The target was a GAF domain-containing protein from Cyanophyceae, the cyanobacteria, and the sequence used may represent just one domain of it. Its binding site was a largely helical surface, with leucine and valine side chains lying among polar ones.

Target sequence: MICFDQLIATLMQVMIENAGAETGALVLLEDNQLTVVAQCSGSRQCDLKKLAVADCATIPFSIIHSVEYTQETLALDDAVSESSFSTDPYIQHHQTRSLLCMPILKQNQLIGILYLENNLSTGVFTSDRLQVLKLLMTQAAISLENARSYEHLKD

Starting minibinder, 66 residues: MSEEEKKLRKKLRKLIKKILKTAKKLEEHQEKIEELDEEDIKEENDLLYEMLSYAKEYARVEKKLE

The binder's first helix lay against the target's Leu135, Gln139, Ile142 and Ser143, while its second ran from the target's Tyr150, past Leu7 and Leu136, to Glu17 and Asn18. All structures were computed, and every effect described here reflects how a predicted interface was rated rather than a measurement. Each variant was made from the best design so far and compared with it.

The first variant, with L20F and Y49F, was expected to bind about as well as the starting design, and it was not kept. On the binder's first helix, Phe20 rested on the target's Leu135 as leucine had. On the second, Phe49 retained tyrosine's contacts with the target's Leu7 and Thr10, suggesting that the ring could make them without a hydroxyl.

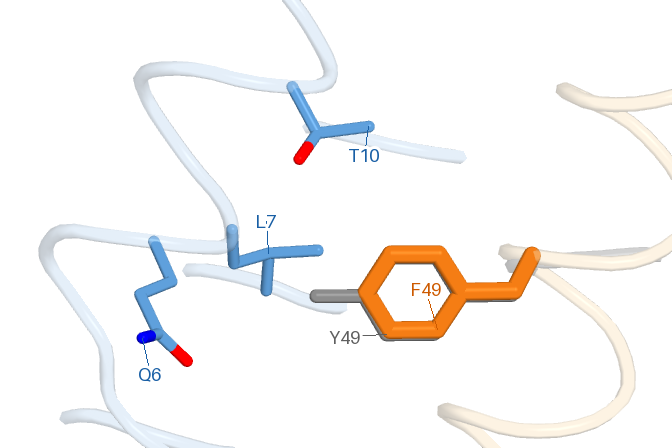
Y49F beside the target's Gln6, Leu7 and Thr10, with the old side chain in gray, the new in orange and target residues in blue. Throughout, dashed lines are the polar contacts of just the one model drawn; the discussion ignores those that don't recur across predictions.

N45F and K56R, both on the second helix, gave what was expected to be a stronger binder. Asn45 had only grazed the target's Ile2 and Leu7, whereas phenylalanine lay against both and reached Ser143 and Ala147, a mostly nonpolar patch suited to an aromatic ring. Arg56 replaced lysine's marginal contacts with packing on the target's Val14 and Glu17 and a salt bridge to the latter. Either substitution could have contributed, and both were carried forward.

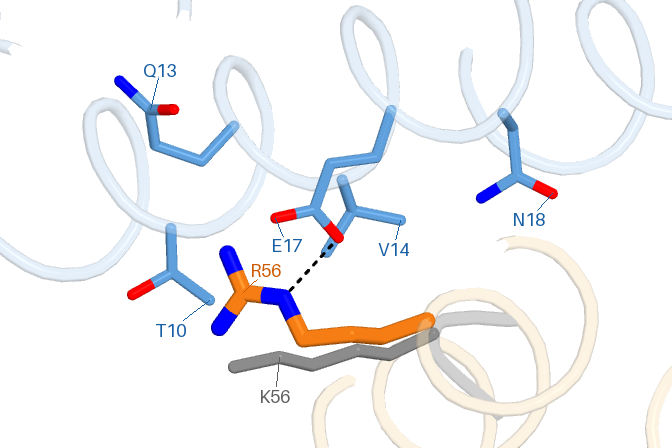
K56R with the target's Thr10, Gln13, Val14, Glu17 and Asn18.

A weaker binder was expected from Y58P with R60Y, and the pair was dropped. Tyr60 exchanged arginine's salt bridge to the target's Glu17 for contacts with Asn18 and Val132. Tyr58 had scarcely met the target, but proline lacks the backbone hydrogen a helix needs. It may have distorted the second helix, since the neighbouring Ala59 lost contact with the target's Glu17 and Asn18.

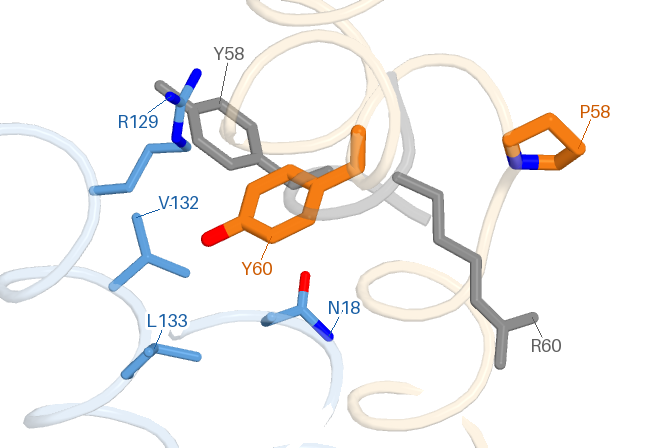
R60Y and Y58P near the target's Asn18, Arg129, Val132 and Leu133, with the old binder laid onto the new pose.

With Q30R alone, the design was expected to be a stronger binder, and it became the best design so far. On the first helix, Gln30 had touched the target's Ile142 and hydrogen-bonded to Ser143. Arginine kept these interactions and added hydrogen bonds to both the backbone and the side chain of the target's Gln139. Its long reach and multiple donors probably suited this cluster of acceptors.

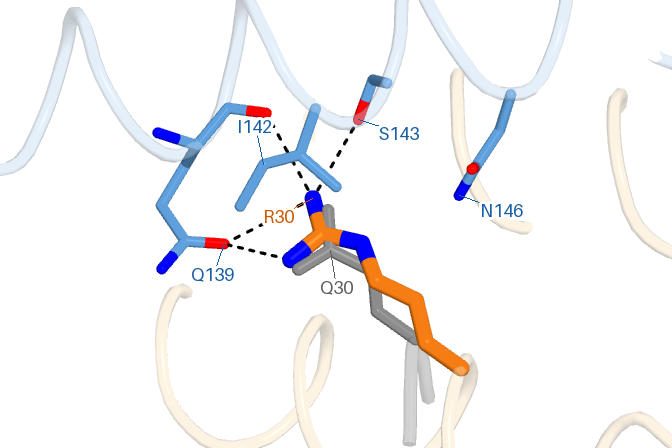
Q30R with the target's Gln139, Ile142, Ser143 and Asn146.

A59S left the expected binding essentially unchanged and was not adopted. Late in the second helix, alanine had rested against the target's Glu17 and Asn18. Serine stayed against Glu17 and hydrogen-bonded to Asn18, but such a bond may do little more than replace one to water.

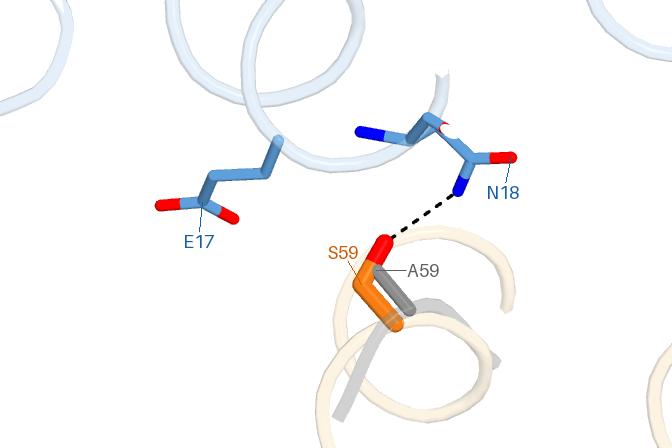
A59S beside the target's Glu17 and Asn18.

The combination of F45W and A59V was expected to be neither a stronger nor a weaker binder, so it too was set aside. Trp45 covered more of the target than phenylalanine had, adding Cys3, Phe4 and Leu144 and a hydrogen bond to the backbone of Ser143. Val59 kept alanine's partners. The patch apparently had room for a larger ring, though the extra contacts brought no evident gain.

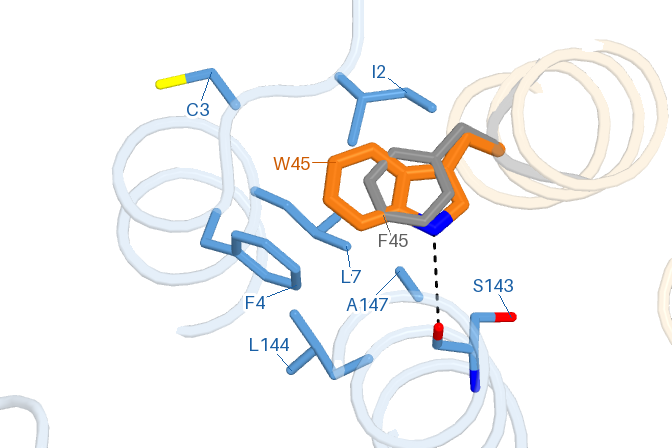
F45W among the target's Ile2, Cys3, Phe4, Leu7, Ser143, Leu144 and Ala147.

M51W was expected to make a much weaker binder and was rejected. Methionine, midway along the second helix, had lain against the target's Leu136 and Gln139. Tryptophan also reached Leu135, but the binder's Ala23 lost the target's Leu135 and Gln139, and its Leu26 lost Gln139. The rigid ring seems to have pushed the first helix away from the target.

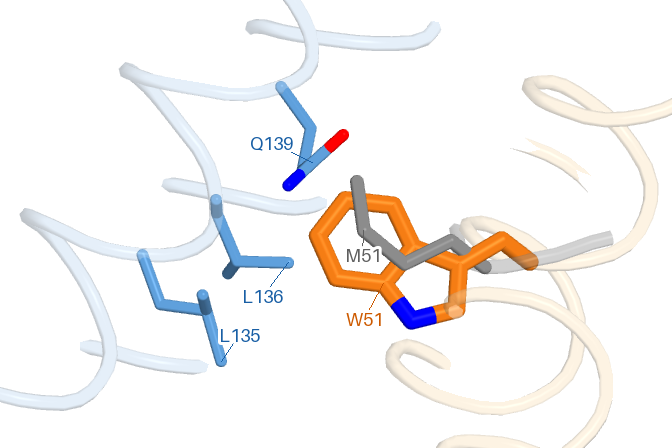
M51W against the target's Leu135, Leu136 and Gln139.

No appreciable change in binding was expected from K42E with S53G, and neither was retained. Both original residues, on the second helix, had lacked steady contact with the target, as did the new glycine. Glu42 gained a hydrogen bond to the backbone of the target's Met1, but a chain terminus is often mobile and may offer little anchorage.

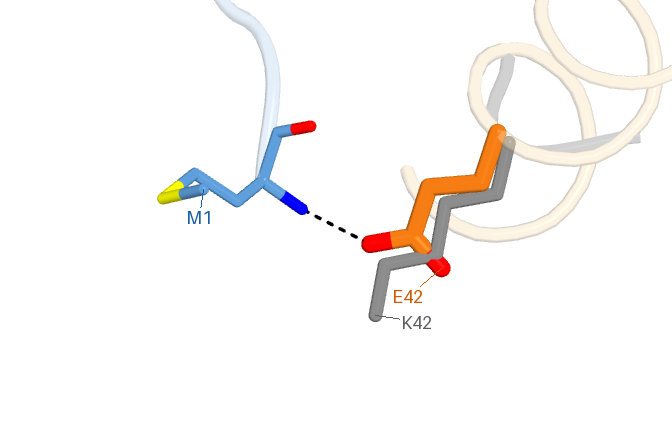
K42E near the target's Met1.

The L26P variant was expected to be a far weaker binder and was discarded. Leucine had rested on the target's Gln139, which proline hardly reached. The binder's Glu27 also lost its hydrogen bond to Gln139, and Arg30 lost those to the Gln139 backbone and Ser143. Proline probably disturbed the stretch of the first helix that presented these residues.

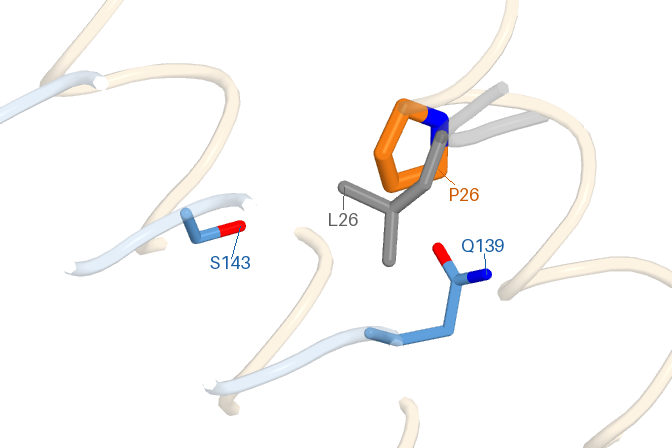
L26P with the target's Gln139 and Ser143.

Pairing F45N with M51Y also produced a much weaker expected binder, which was not kept. Back at position 45, asparagine held only the target's Ile2, giving up Leu7, Ser143 and Ala147. Tyr51 retained methionine's partners and hydrogen-bonded to the backbone of the target's Leu135, but the binder's Ala23 lost that residue, as it had with Trp51. Both an uncovered nonpolar patch and crowding were plausible causes.

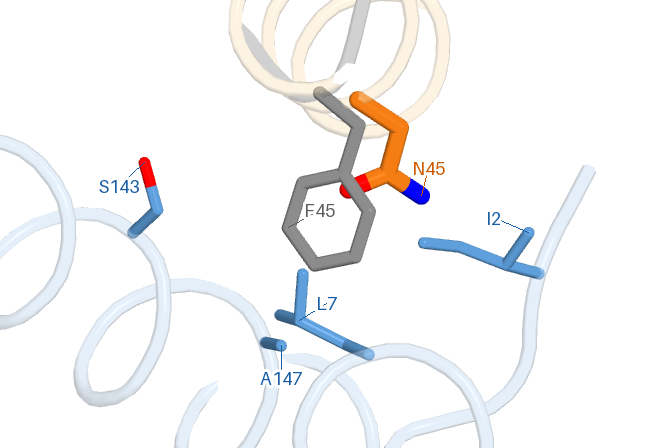
F45N with the target's Ile2, Leu7, Ser143 and Ala147.

L26H together with R56W was expected to yield a far weaker binder, and both were abandoned. His26 hydrogen-bonded to the target's Gln139 and Ser143, while the binder's Arg30 lost its bonds to Ser143 and the Gln139 backbone, perhaps through competition. Trp56 lay against the target's Val14 and Glu17 but could not form arginine's salt bridge. The two effects could not be separated.

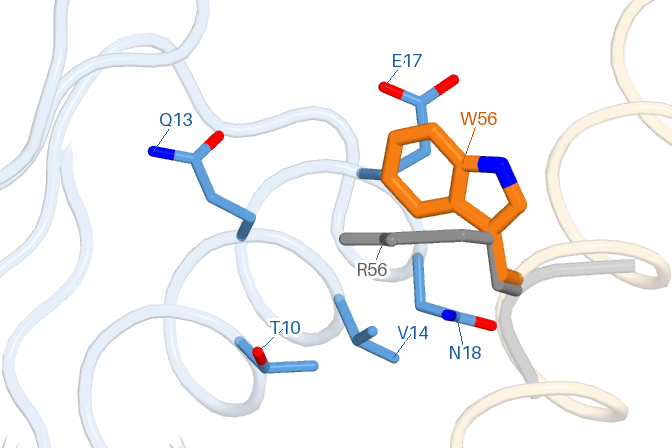
R56W near the target's Thr10, Gln13, Val14, Glu17 and Asn18.

On its own, R56N was expected to bind about as well as the best design so far, which stayed in place. Asparagine lost the salt bridge to the target's Glu17 and merely brushed Val14 and Asn18. The bridge therefore appeared dispensable, pointing to Phe45 as the likelier source of the gain from N45F and K56R.

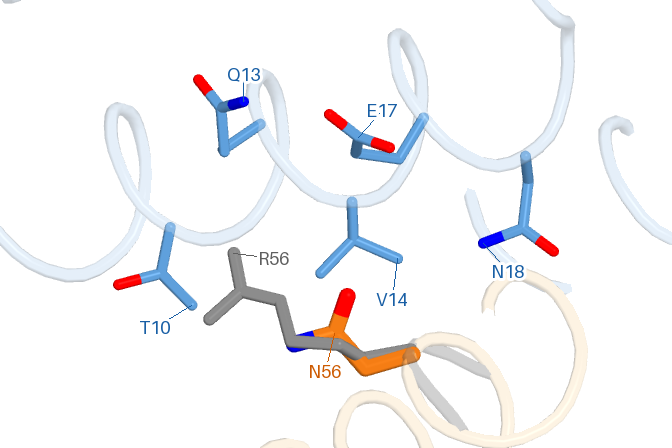
R56N near the target's Thr10, Gln13, Val14, Glu17 and Asn18.

E44Q and L52I, on the second helix, made little difference to expected binding and were not carried forward. Gln44 kept glutamate's hydrogen bond to the target's Ser143 but lost the one to Asn146. Ile52 added the target's Thr10 and Leu136 to leucine's partners, Leu11 and Val14. These conservative substitutions seemed to redistribute contacts without improving the fit.

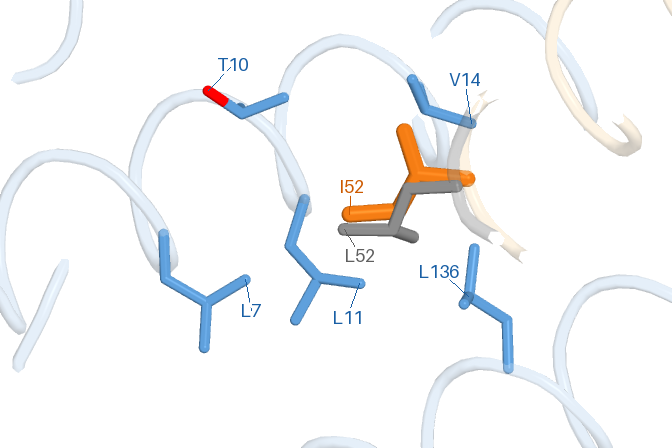
L52I among the target's Leu7, Thr10, Leu11, Val14 and Leu136.

The variant carrying R30K and E62D was expected to be a weaker binder and was dropped. Lys30 still touched the target's Ile142 and hydrogen-bonded to Gln139, but lost the bonds to the Gln139 backbone and Ser143. Near the end of the second helix, Asp62 formed a salt bridge with the target's Arg129, where glutamate had made no steady contact. The likelier cause of the decline was that lysine's compact amino group could not span acceptors as arginine had.

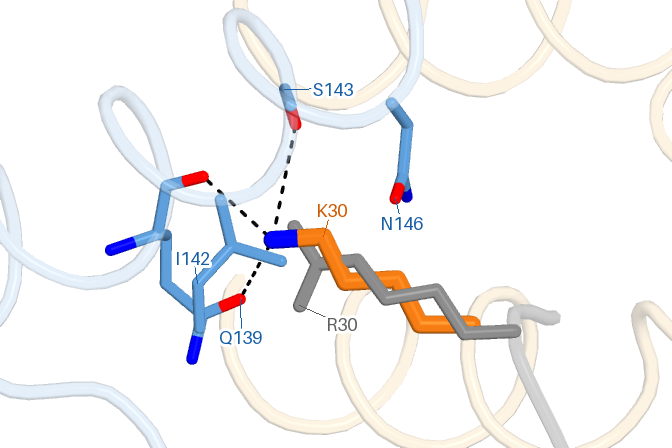
R30K with the target's Gln139, Ile142, Ser143 and Asn146.

A55N with A59L likewise gave a design expected to bind more weakly, and it was rejected. Asn55 still met the target's Leu136, but the backbone hydrogen bond from Ala55 to the target's Asn18 disappeared. Leu59 kept alanine's contacts with Glu17 and Asn18. Either larger side chain may have hindered the second helix's close approach.

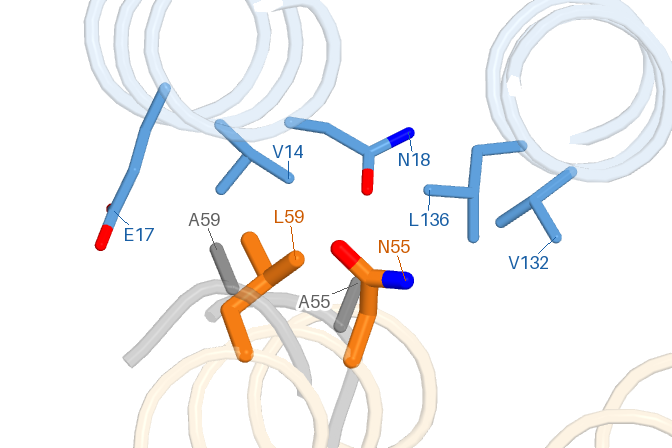
A55N and A59L near the target's Val14, Glu17, Asn18, Val132 and Leu136.

After M51A, the design was expected to be about as strong a binder as before, and methionine was retained. Alanine lost the target's Gln139 and only skimmed Leu136, while the binder's Ile16 and Ile19 gained contact with the target's Val132, and Ile19 with Leu136. The first helix may have settled in to compensate, so this position seemed to tolerate a loss of volume better than an aromatic ring.

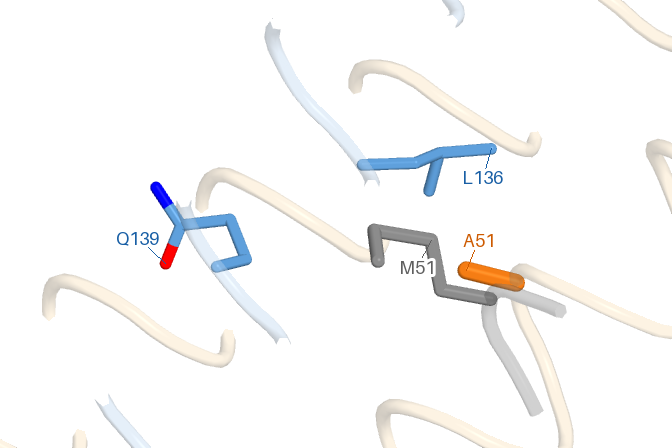
M51A beside the target's Leu136 and Gln139.

A weaker binder was expected from L26F, which was not adopted. Phenylalanine rested on the target's Gln139 as leucine had, but the binder's Ala23 lost its contact with that residue and Glu27 lost its hydrogen bond to it. The broader ring probably disturbed the fit of its neighbours.

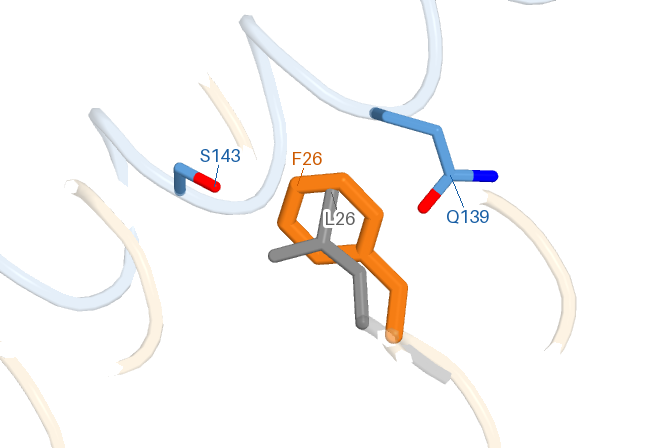
L26F with the target's Gln139 and Ser143.

The best design overall thus carried Q30R, N45F and K56R. It was expected to be a much stronger binder than the starting design, and its interface was predicted with confidence.

Final sequence: MSEEEKKLRKKLRKLIKKILKTAKKLEEHREKIEELDEEDIKEEFDLLYEMLSYAREYARVEKKLE

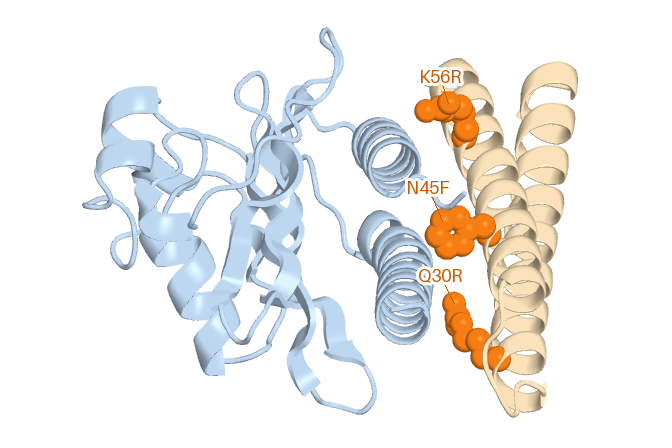
The whole final complex, with the target in pale blue, the binder in pale orange and side chains that differ from the start as orange spheres.

Taken together, the predictions favoured arginine at binder position 30, hydrogen-bonding to the target's Gln139 and Ser143, with Leu26 and Glu27 beside it on Gln139. They also favoured an aromatic ring at position 45 over the target's Ile2, Leu7 and Ala147. The binder's Ile41, Leu48, Tyr49 and Leu52 completed the nonpolar contact, although Ile41 and Leu48 were never varied. Position 51 suited methionine or alanine, and small residues appeared safest at 55 and 59, near the target's Asn18. The salt bridge from position 56 seemed optional, and new polar contacts at the margins offered no clear benefit. The predictions argued against aromatic side chains at 26 and 51, proline within the helices, and substitutions that cost Arg30 its hydrogen bonds.